# Editing a minibinder against a Pseudomonas DUF4376 protein

The target was a DUF4376 domain-containing protein from Pseudomonas.

Target sequence: MDEIYEIEGGYWTGRKSEIGEEDGAPSGWTRKAPPEVSGSIELPWVDKAENRPEVIALPISPDQVDAERNRRIDAGVEFNGKMYQSGQSDRENIAGAAQLAFMAIVSGAQAGDLRWADPDSDYVWIASDNSLVPMDAQTVVELGRAAAAEKQALIFAARTLKDMDPIPVDYTDDKWWP

Starting binder sequence: SEAAAERIERLKELQRRLIEAMPEEERREYARLQWAFFNEPGTPEKAARIFRRMVAILRARLRALQ

Folding the sequences together gives this model.
Amino acid sequence: MDEIYEIEGGYWTGRKSEIGEEDGAPSGWTRKAPPEVSGSIELPWVDKAENRPEVIALPISPDQVDAERNRRIDAGVEFNGKMYQSGQSDRENIAGAAQLAFMAIVSGAQAGDLRWADPDSDYVWIASDNSLVPMDAQTVVELGRAAAAEKQALIFAARTLKDMDPIPVDYTDDKWWP
Amino acid sequence: SEAAAERIERLKELQRRLIEAMPEEERREYARLQWAFFNEPGTPEKAARIFRRMVAILRARLRALQ
Repeated sequence: MDEIYEIEGGYWTGRKSEIGEEDGAPSGWTRKAPPEVSGSIELPWVDKAENRPEVIALPISPDQVDAERNRRIDAGVEFNGKMYQSGQSDRENIAGAAQLAFMAIVSGAQAGDLRWADPDSDYVWIASDNSLVPMDAQTVVELGRAAAAEKQALIFAARTLKDMDPIPVDYTDDKWWP
Repeated sequence: SEAAAERIERLKELQRRLIEAMPEEERREYARLQWAFFNEPGTPEKAARIFRRMVAILRARLRALQ
């Protein structure tokens, strides 16, 4: 029994079947297995003109670029020599803290004042390495700015990639990202 | 802490009151400045100018409420 692969529009549909070793493949099916492609997605292909195998480069989709963007957004924010977590809840916490810190500055919080949020204890942020980082209100505002700027830079880098034709197969390479 | 929660709530309430006290034109300017400060690329000097303008707007409203 040989494996056969269903092909539509020159691509594997994801369906497989079996056929006798001496049987001809039905219309729309081929014995030629999809080639291994670089990257995280394996897509089907077929030799459209000849009996020779051909590697058809699978196009990188905009959704793949968006997934890489989101992975990088969630991978943390570098700020003042430390990494801080930047998942969705972390970004919400950073934005909220930055807004409060900004209002504390408006209300007279001074540089070096670690008690701007809690008069009874220093304000600290937990870095990704679990260290406790004391922050005055000015520093929290700058953390919020750094997090938002990094996210924006990643969004624009992803837009640049998605506007390319074709989207580069090496789109995950750091050279494409800030 | 209970003291931290009270201060945080006071800061949130103050922000809401100051924004609500802005004339519509000033509110639009403030919203644009806030977006630019956190989202636009720029030099530290540009960021400082935007920051100072935002603070000036809010402190003017704060004085008017007092």

All structures and binding effects described here were predicted by computation, and none was measured experimentally.

## Round 1: M54R and L58I

Both edits fell in binder helix 3, where M54 lay against target F102 and L58 against target F102 and V106. The variant was predicted to bind much worse, so the starting sequence remained the working design. R54 kept its contact and added a hydrogen bond to target Q99, while I58 retained both partners. A charge beside a hydrophobic patch, or a β-branched residue in the helix, may have been costly.

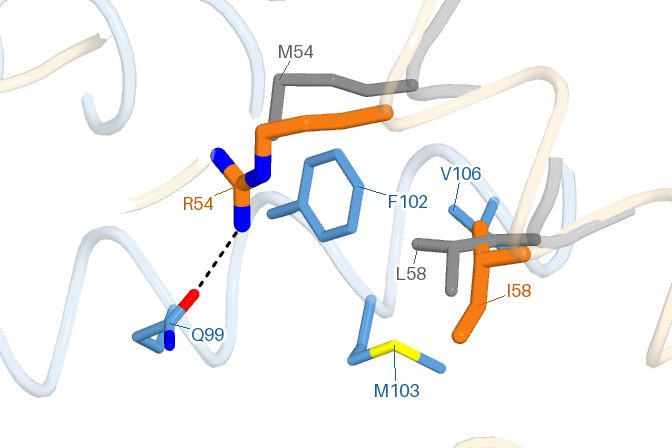
M54R and L58I near target Q99, F102, M103 and V106, with old side chains gray, new ones orange and target residues blue. These views use one predicted model apiece and draw its polar contacts as dashes; the text goes by what most predictions agree on, which may be fewer bonds.

## Round 2: I8H and R59P

In binder helix 1, I8 touched target L100, and in helix 3, R59 hydrogen-bonded to the backbone of target I105 and V106. Predicted binding was much worse, and both edits were dropped. The variant could not be placed reliably on the target. Proline cannot donate those bonds and disrupts helices, while histidine probably suits a leucine neighbor poorly.

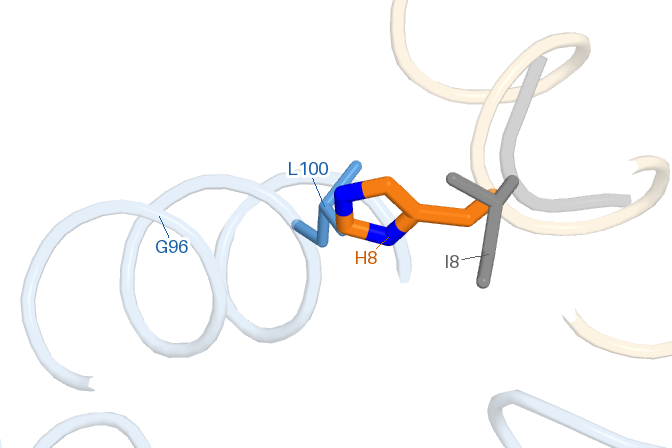
I8H near target G96 and L100, with the variant overlaid on the earlier design's pose.

## Round 3: S1Y and I8W

These edits replaced the binder's N-terminal S1, which hydrogen-bonded to target D118, and I8, the partner of target L100. This pair was predicted to bind much worse and was discarded. No dependable binding geometry emerged, so crowding by either large ring was only a possible explanation.

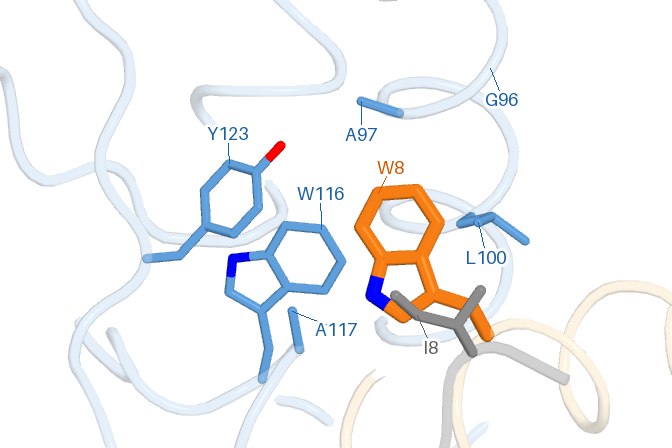
I8W near target G96, A97, L100, W116, A117 and Y123.

## Round 4: A3S and L14F

Within binder helix 1, A3 rested on target P119 and L14 on target M103. The variant was predicted to bind worse, leaving the working design unchanged. S3 only grazed P119, whereas F14 extended its contacts to target V106 and S107. Binder S1 and R59 lost their hydrogen bonds to the target, suggesting that the extra packing came with an unfavorable shift.

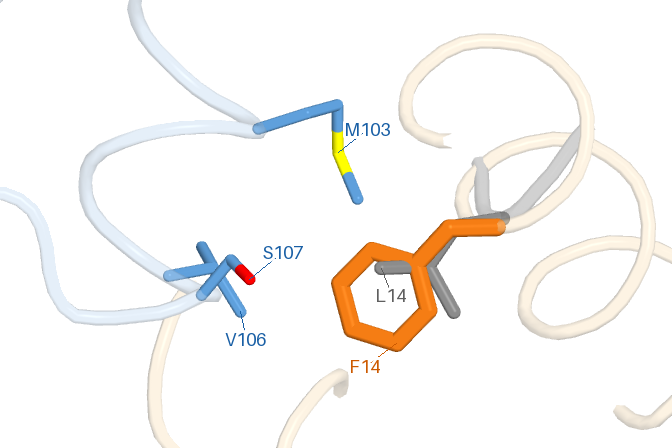
L14F near target M103, V106 and S107.

## Round 5: S1Q and L11F

Binder S1 had bonded to target D118, and L11, in helix 1, had sat against target M103 and A104. With both replaced, the binder was predicted to bind much worse and was set aside. Its position on the target was uncertain. Phenylalanine may have fitted the leucine site poorly, but S1Q could also have contributed.

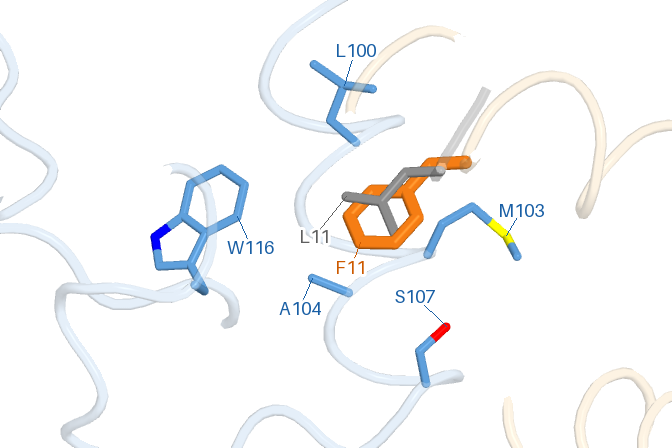
L11F near target L100, M103, A104, S107 and W116.

## Round 6: E40G and L58M

E40, in the binder loop after helix 2, only brushed target R145, while L58 contacted target F102 and V106. The pair was predicted to bind better and became the working design. G40 made no persistent contact, but M58 kept both partners and added target M103. Binder F51 also reached target V141, and R59 now packed against V106. Flexible, unbranched methionine may have filled this hydrophobic surface more fully, and glycine may have relaxed the loop. Neither was tested alone.

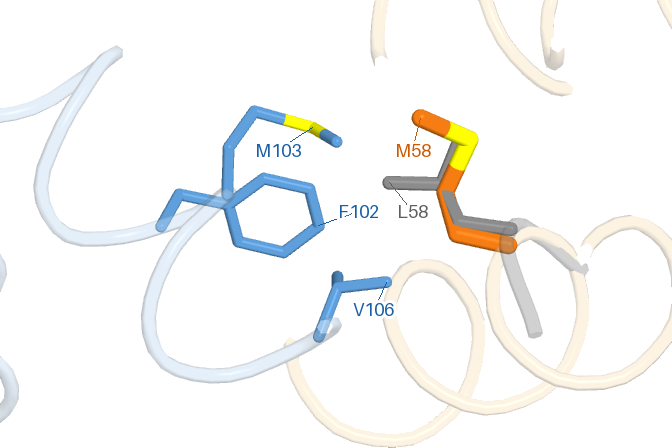
L58M near target F102, M103 and V106.

## Round 7: A4G and N39G

A4, in binder helix 1, lay against target D118, and N39, at the end of helix 2, lightly touched target A148 and Q152. Binding was predicted to be better, and both edits joined the working design. G4 skimmed target A117, D118 and P119, G39 skimmed Q152, and binder S1 gained a hydrogen bond to target D120. Removing side chains may have eased the fit, although the sparse contacts did not establish a cause.

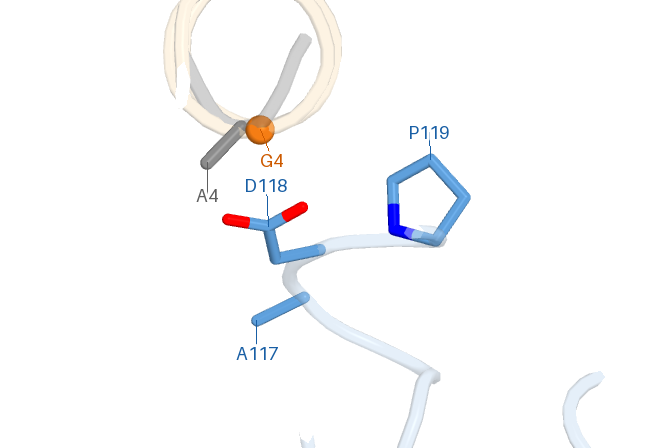
A4G near target A117, D118 and P119.

## Round 8: R7L and K12W

In binder helix 1, R7 hydrogen-bonded to the backbone of target R115 and W116 and lay against A117 and P119. Binder K12 touched target L100. The edited binder was predicted to bind worse and was not kept. W12 spread across target G96, Q99 and L100, but L7 retained only A117, and binder Q34 lost a hydrogen bond to Q99. The added hydrophobic contact probably could not replace arginine's hold on the target loop.

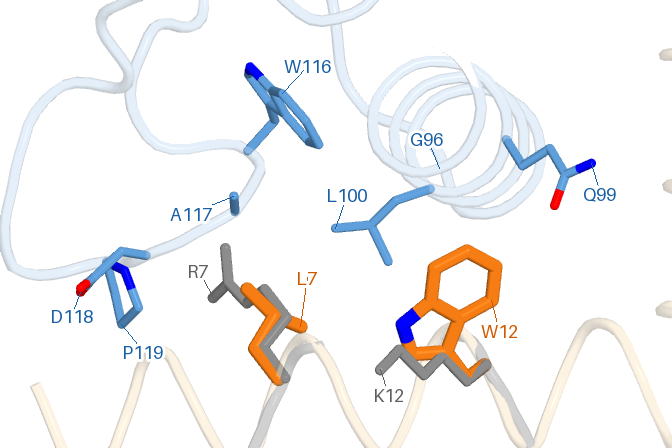
R7L and K12W near target G96, Q99, L100 and W116 through P119.

## Round 9: Q34D and P41I

Q34, in binder helix 2, hydrogen-bonded to target Q99, whereas P41, in the following loop, had no lasting target contact. This variant was predicted to bind better and replaced the working design. D34 preserved the bond to Q99, and the backbones of binder I41 and A36 gained hydrogen bonds to target R145. Binder F38 moved from target G144 and R145 to Q99 and F102, while binder Y30 left F102. Removing proline plausibly let the loop settle around R145, though Q34D may have shared in the effect.

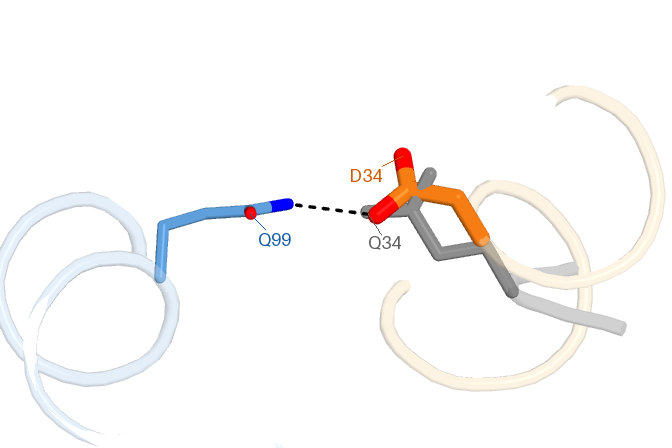
Q34D near target Q99.

## Round 10: F37I and G39F

In binder helix 2, F37 lay against target V141 and R145 and made a backbone hydrogen bond to R145. Binder G39 grazed target A148 and Q152. The combination was predicted to bind much worse and was rejected. I37 kept only the packing against R145, F39 added no firm contact, and binder A36 lost its bond to R145. Isoleucine probably could not span the surface covered by the ring.

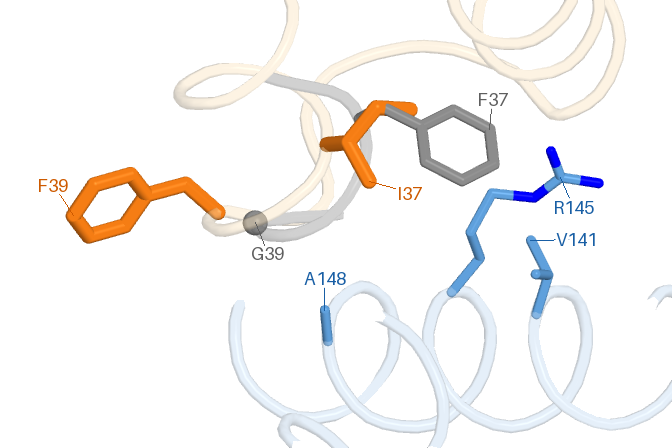
F37I and G39F near target V141, R145 and A148.

## Round 11: F37E and G39S

The same binder positions received polar residues, replacing F37 against target V141 and R145 and G39 near target A148 and Q152. Much worse binding was predicted, and the working design stood. Both new residues made only marginal contact, and binder D34 and A36 lost their hydrogen bonds to the target. Although glutamate can pair with arginine, this site appeared to favor nonpolar packing. Losing G39 may also have mattered.

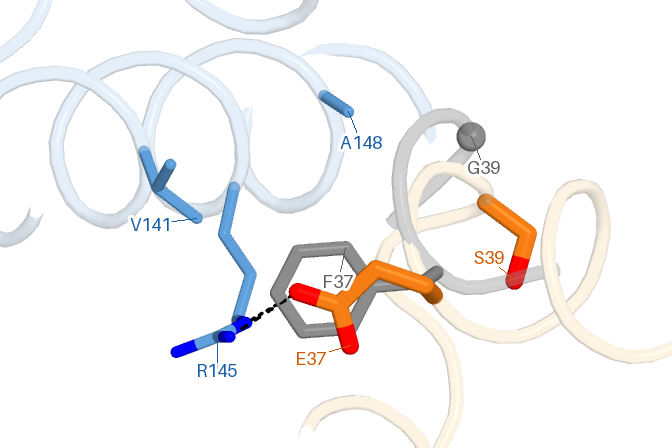
F37E and G39S near target V141, R145 and A148.

## Round 12: L11F and G40F

Binder L11 contacted target M103 and A104, while G40 passed lightly by target R145, A148, A149 and Q152. The two phenylalanines gave a binder predicted to bind much worse, and neither was retained. F11 kept leucine's partners. The F40 backbone bonded to R145, but those of binder A36 and I41 no longer did, suggesting a rearranged loop. L11F had also accompanied the decline in round 5, without being isolated in either round.

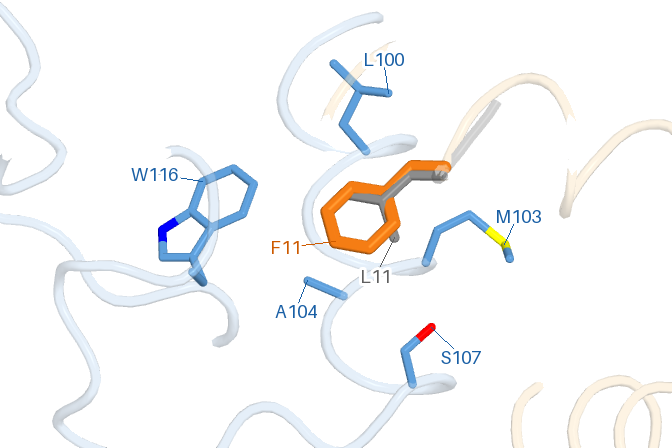
L11F beside target L100, M103, A104, S107 and W116.

## Round 13: S1H and L11H

Binder S1 held target D118 through both side chain and backbone, and L11 lay on target M103 and A104. This variant was predicted to bind much worse and was abandoned. H1 merely brushed target D120. H11 retained both partners, but binder A3 left target P119 and I8 left target A117. Losing the serine bonds, or placing a polar ring on a nonpolar surface, may have loosened helix 1.

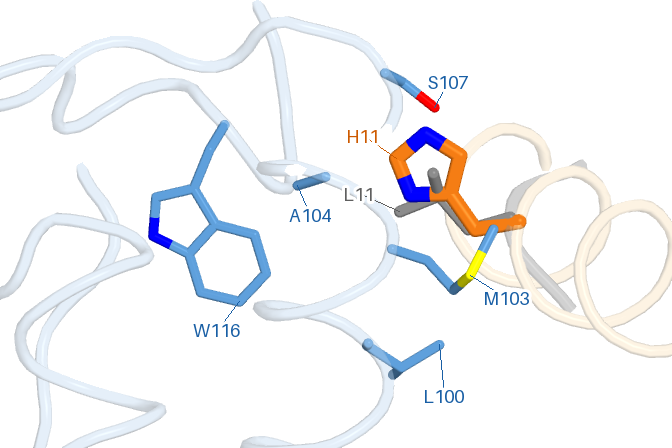
L11H near target L100, M103, A104, S107 and W116.

## Round 14: I8P and G40E

I8 in the binder touched target L100 and A117, and G40 skirted target R145, A148, A149 and Q152. The prediction was for much worse binding, so the working design was kept. P8 hardly reached L100, E40 only grazed Q152, and binder S1 and A3 lost their contacts with target D118 and P119. Proline probably distorted helix 1, while restoring glutamate may have restricted the loop.

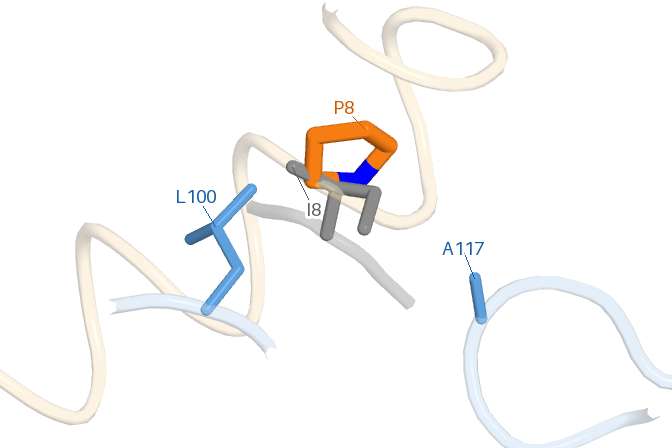
I8P near target L100 and A117.

## Round 15: I8T and G40Q

These edits again replaced binder I8, against target L100 and A117, and G40, loosely beside target R145. The result was predicted to bind worse and was not carried forward. T8 kept L100 but lost A117, and Q40 found no stable partner. Binder K12 left L100, and A36 lost its bond to R145. Threonine offers less hydrophobic surface than isoleucine, and the loop may again have needed glycine's freedom.

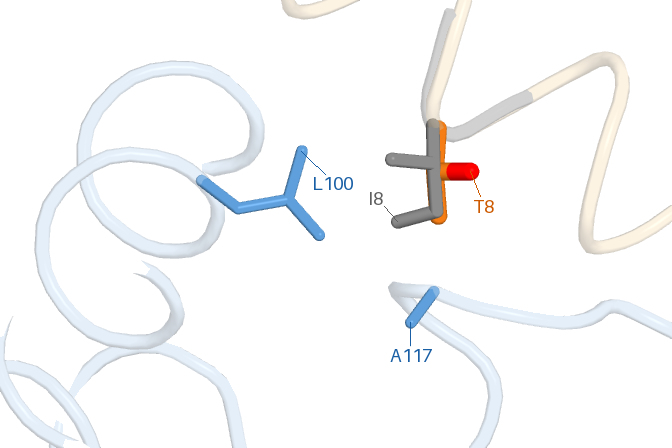
I8T near target L100 and A117.

## Round 16: F37W and V55I

Binder F37 lay against target V141 and R145, with a backbone bond to R145, and V55 in helix 3 touched target F102. The enlarged pair was predicted to bind worse and was dropped. W37 preserved the phenylalanine's contacts, and I55 added target I105 as binder F51 lost it. The contacts did not clearly explain the decline.

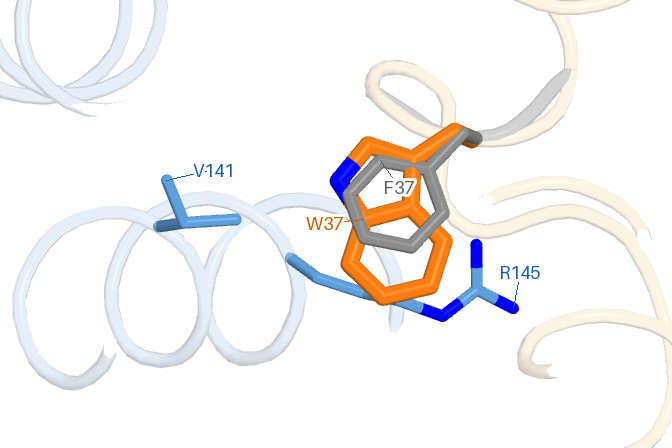
F37W near target V141 and R145.

## The best design

The round 9 design, carrying A4G, Q34D, N39G, E40G, P41I and L58M, was the best overall. It was predicted to bind much better than the starting binder, with a confidently modelled interface.

Final binder sequence: SEAGAERIERLKELQRRLIEAMPEEERREYARLDWAFFGGIGTPEKAARIFRRMVAIMRARLRALQ

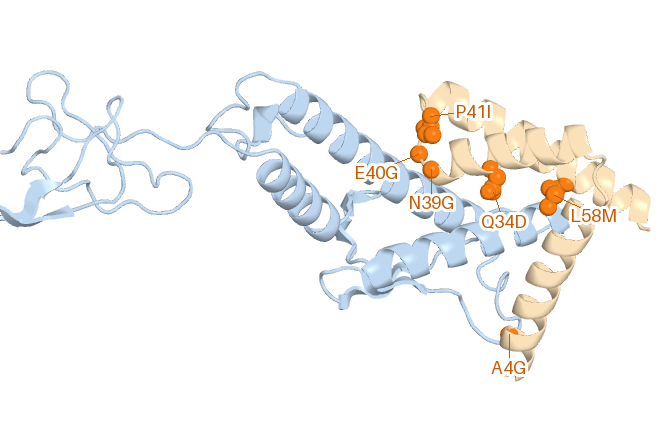
The final complex, with the target pale blue, the binder pale orange and side chains that differ from the start as orange spheres.

## What the predictions favored

Because edits came in pairs, preferences at single positions remained inferences. The hydrophobic target surface from L100 to V106 favored aliphatic binder residues at I8, L11 and L14, together with F38, F51, M54, V55 and M58. Around target R145, the predictions favored phenylalanine at binder position 37, glycines at 39 and 40, and isoleucine over proline at 41, with the binder backbone accepting hydrogen bonds.

Polar binder residues secured the edges: S1 at target D118, R7 at the backbone of target R115 and W116, Q15 and D34 at target Q99, and R59 at the backbone of target I105 and V106. The predictions argued against prolines within helices, rings or polar residues at binder positions 8 and 11, replacing F37, and giving up polar anchors for extra bulk.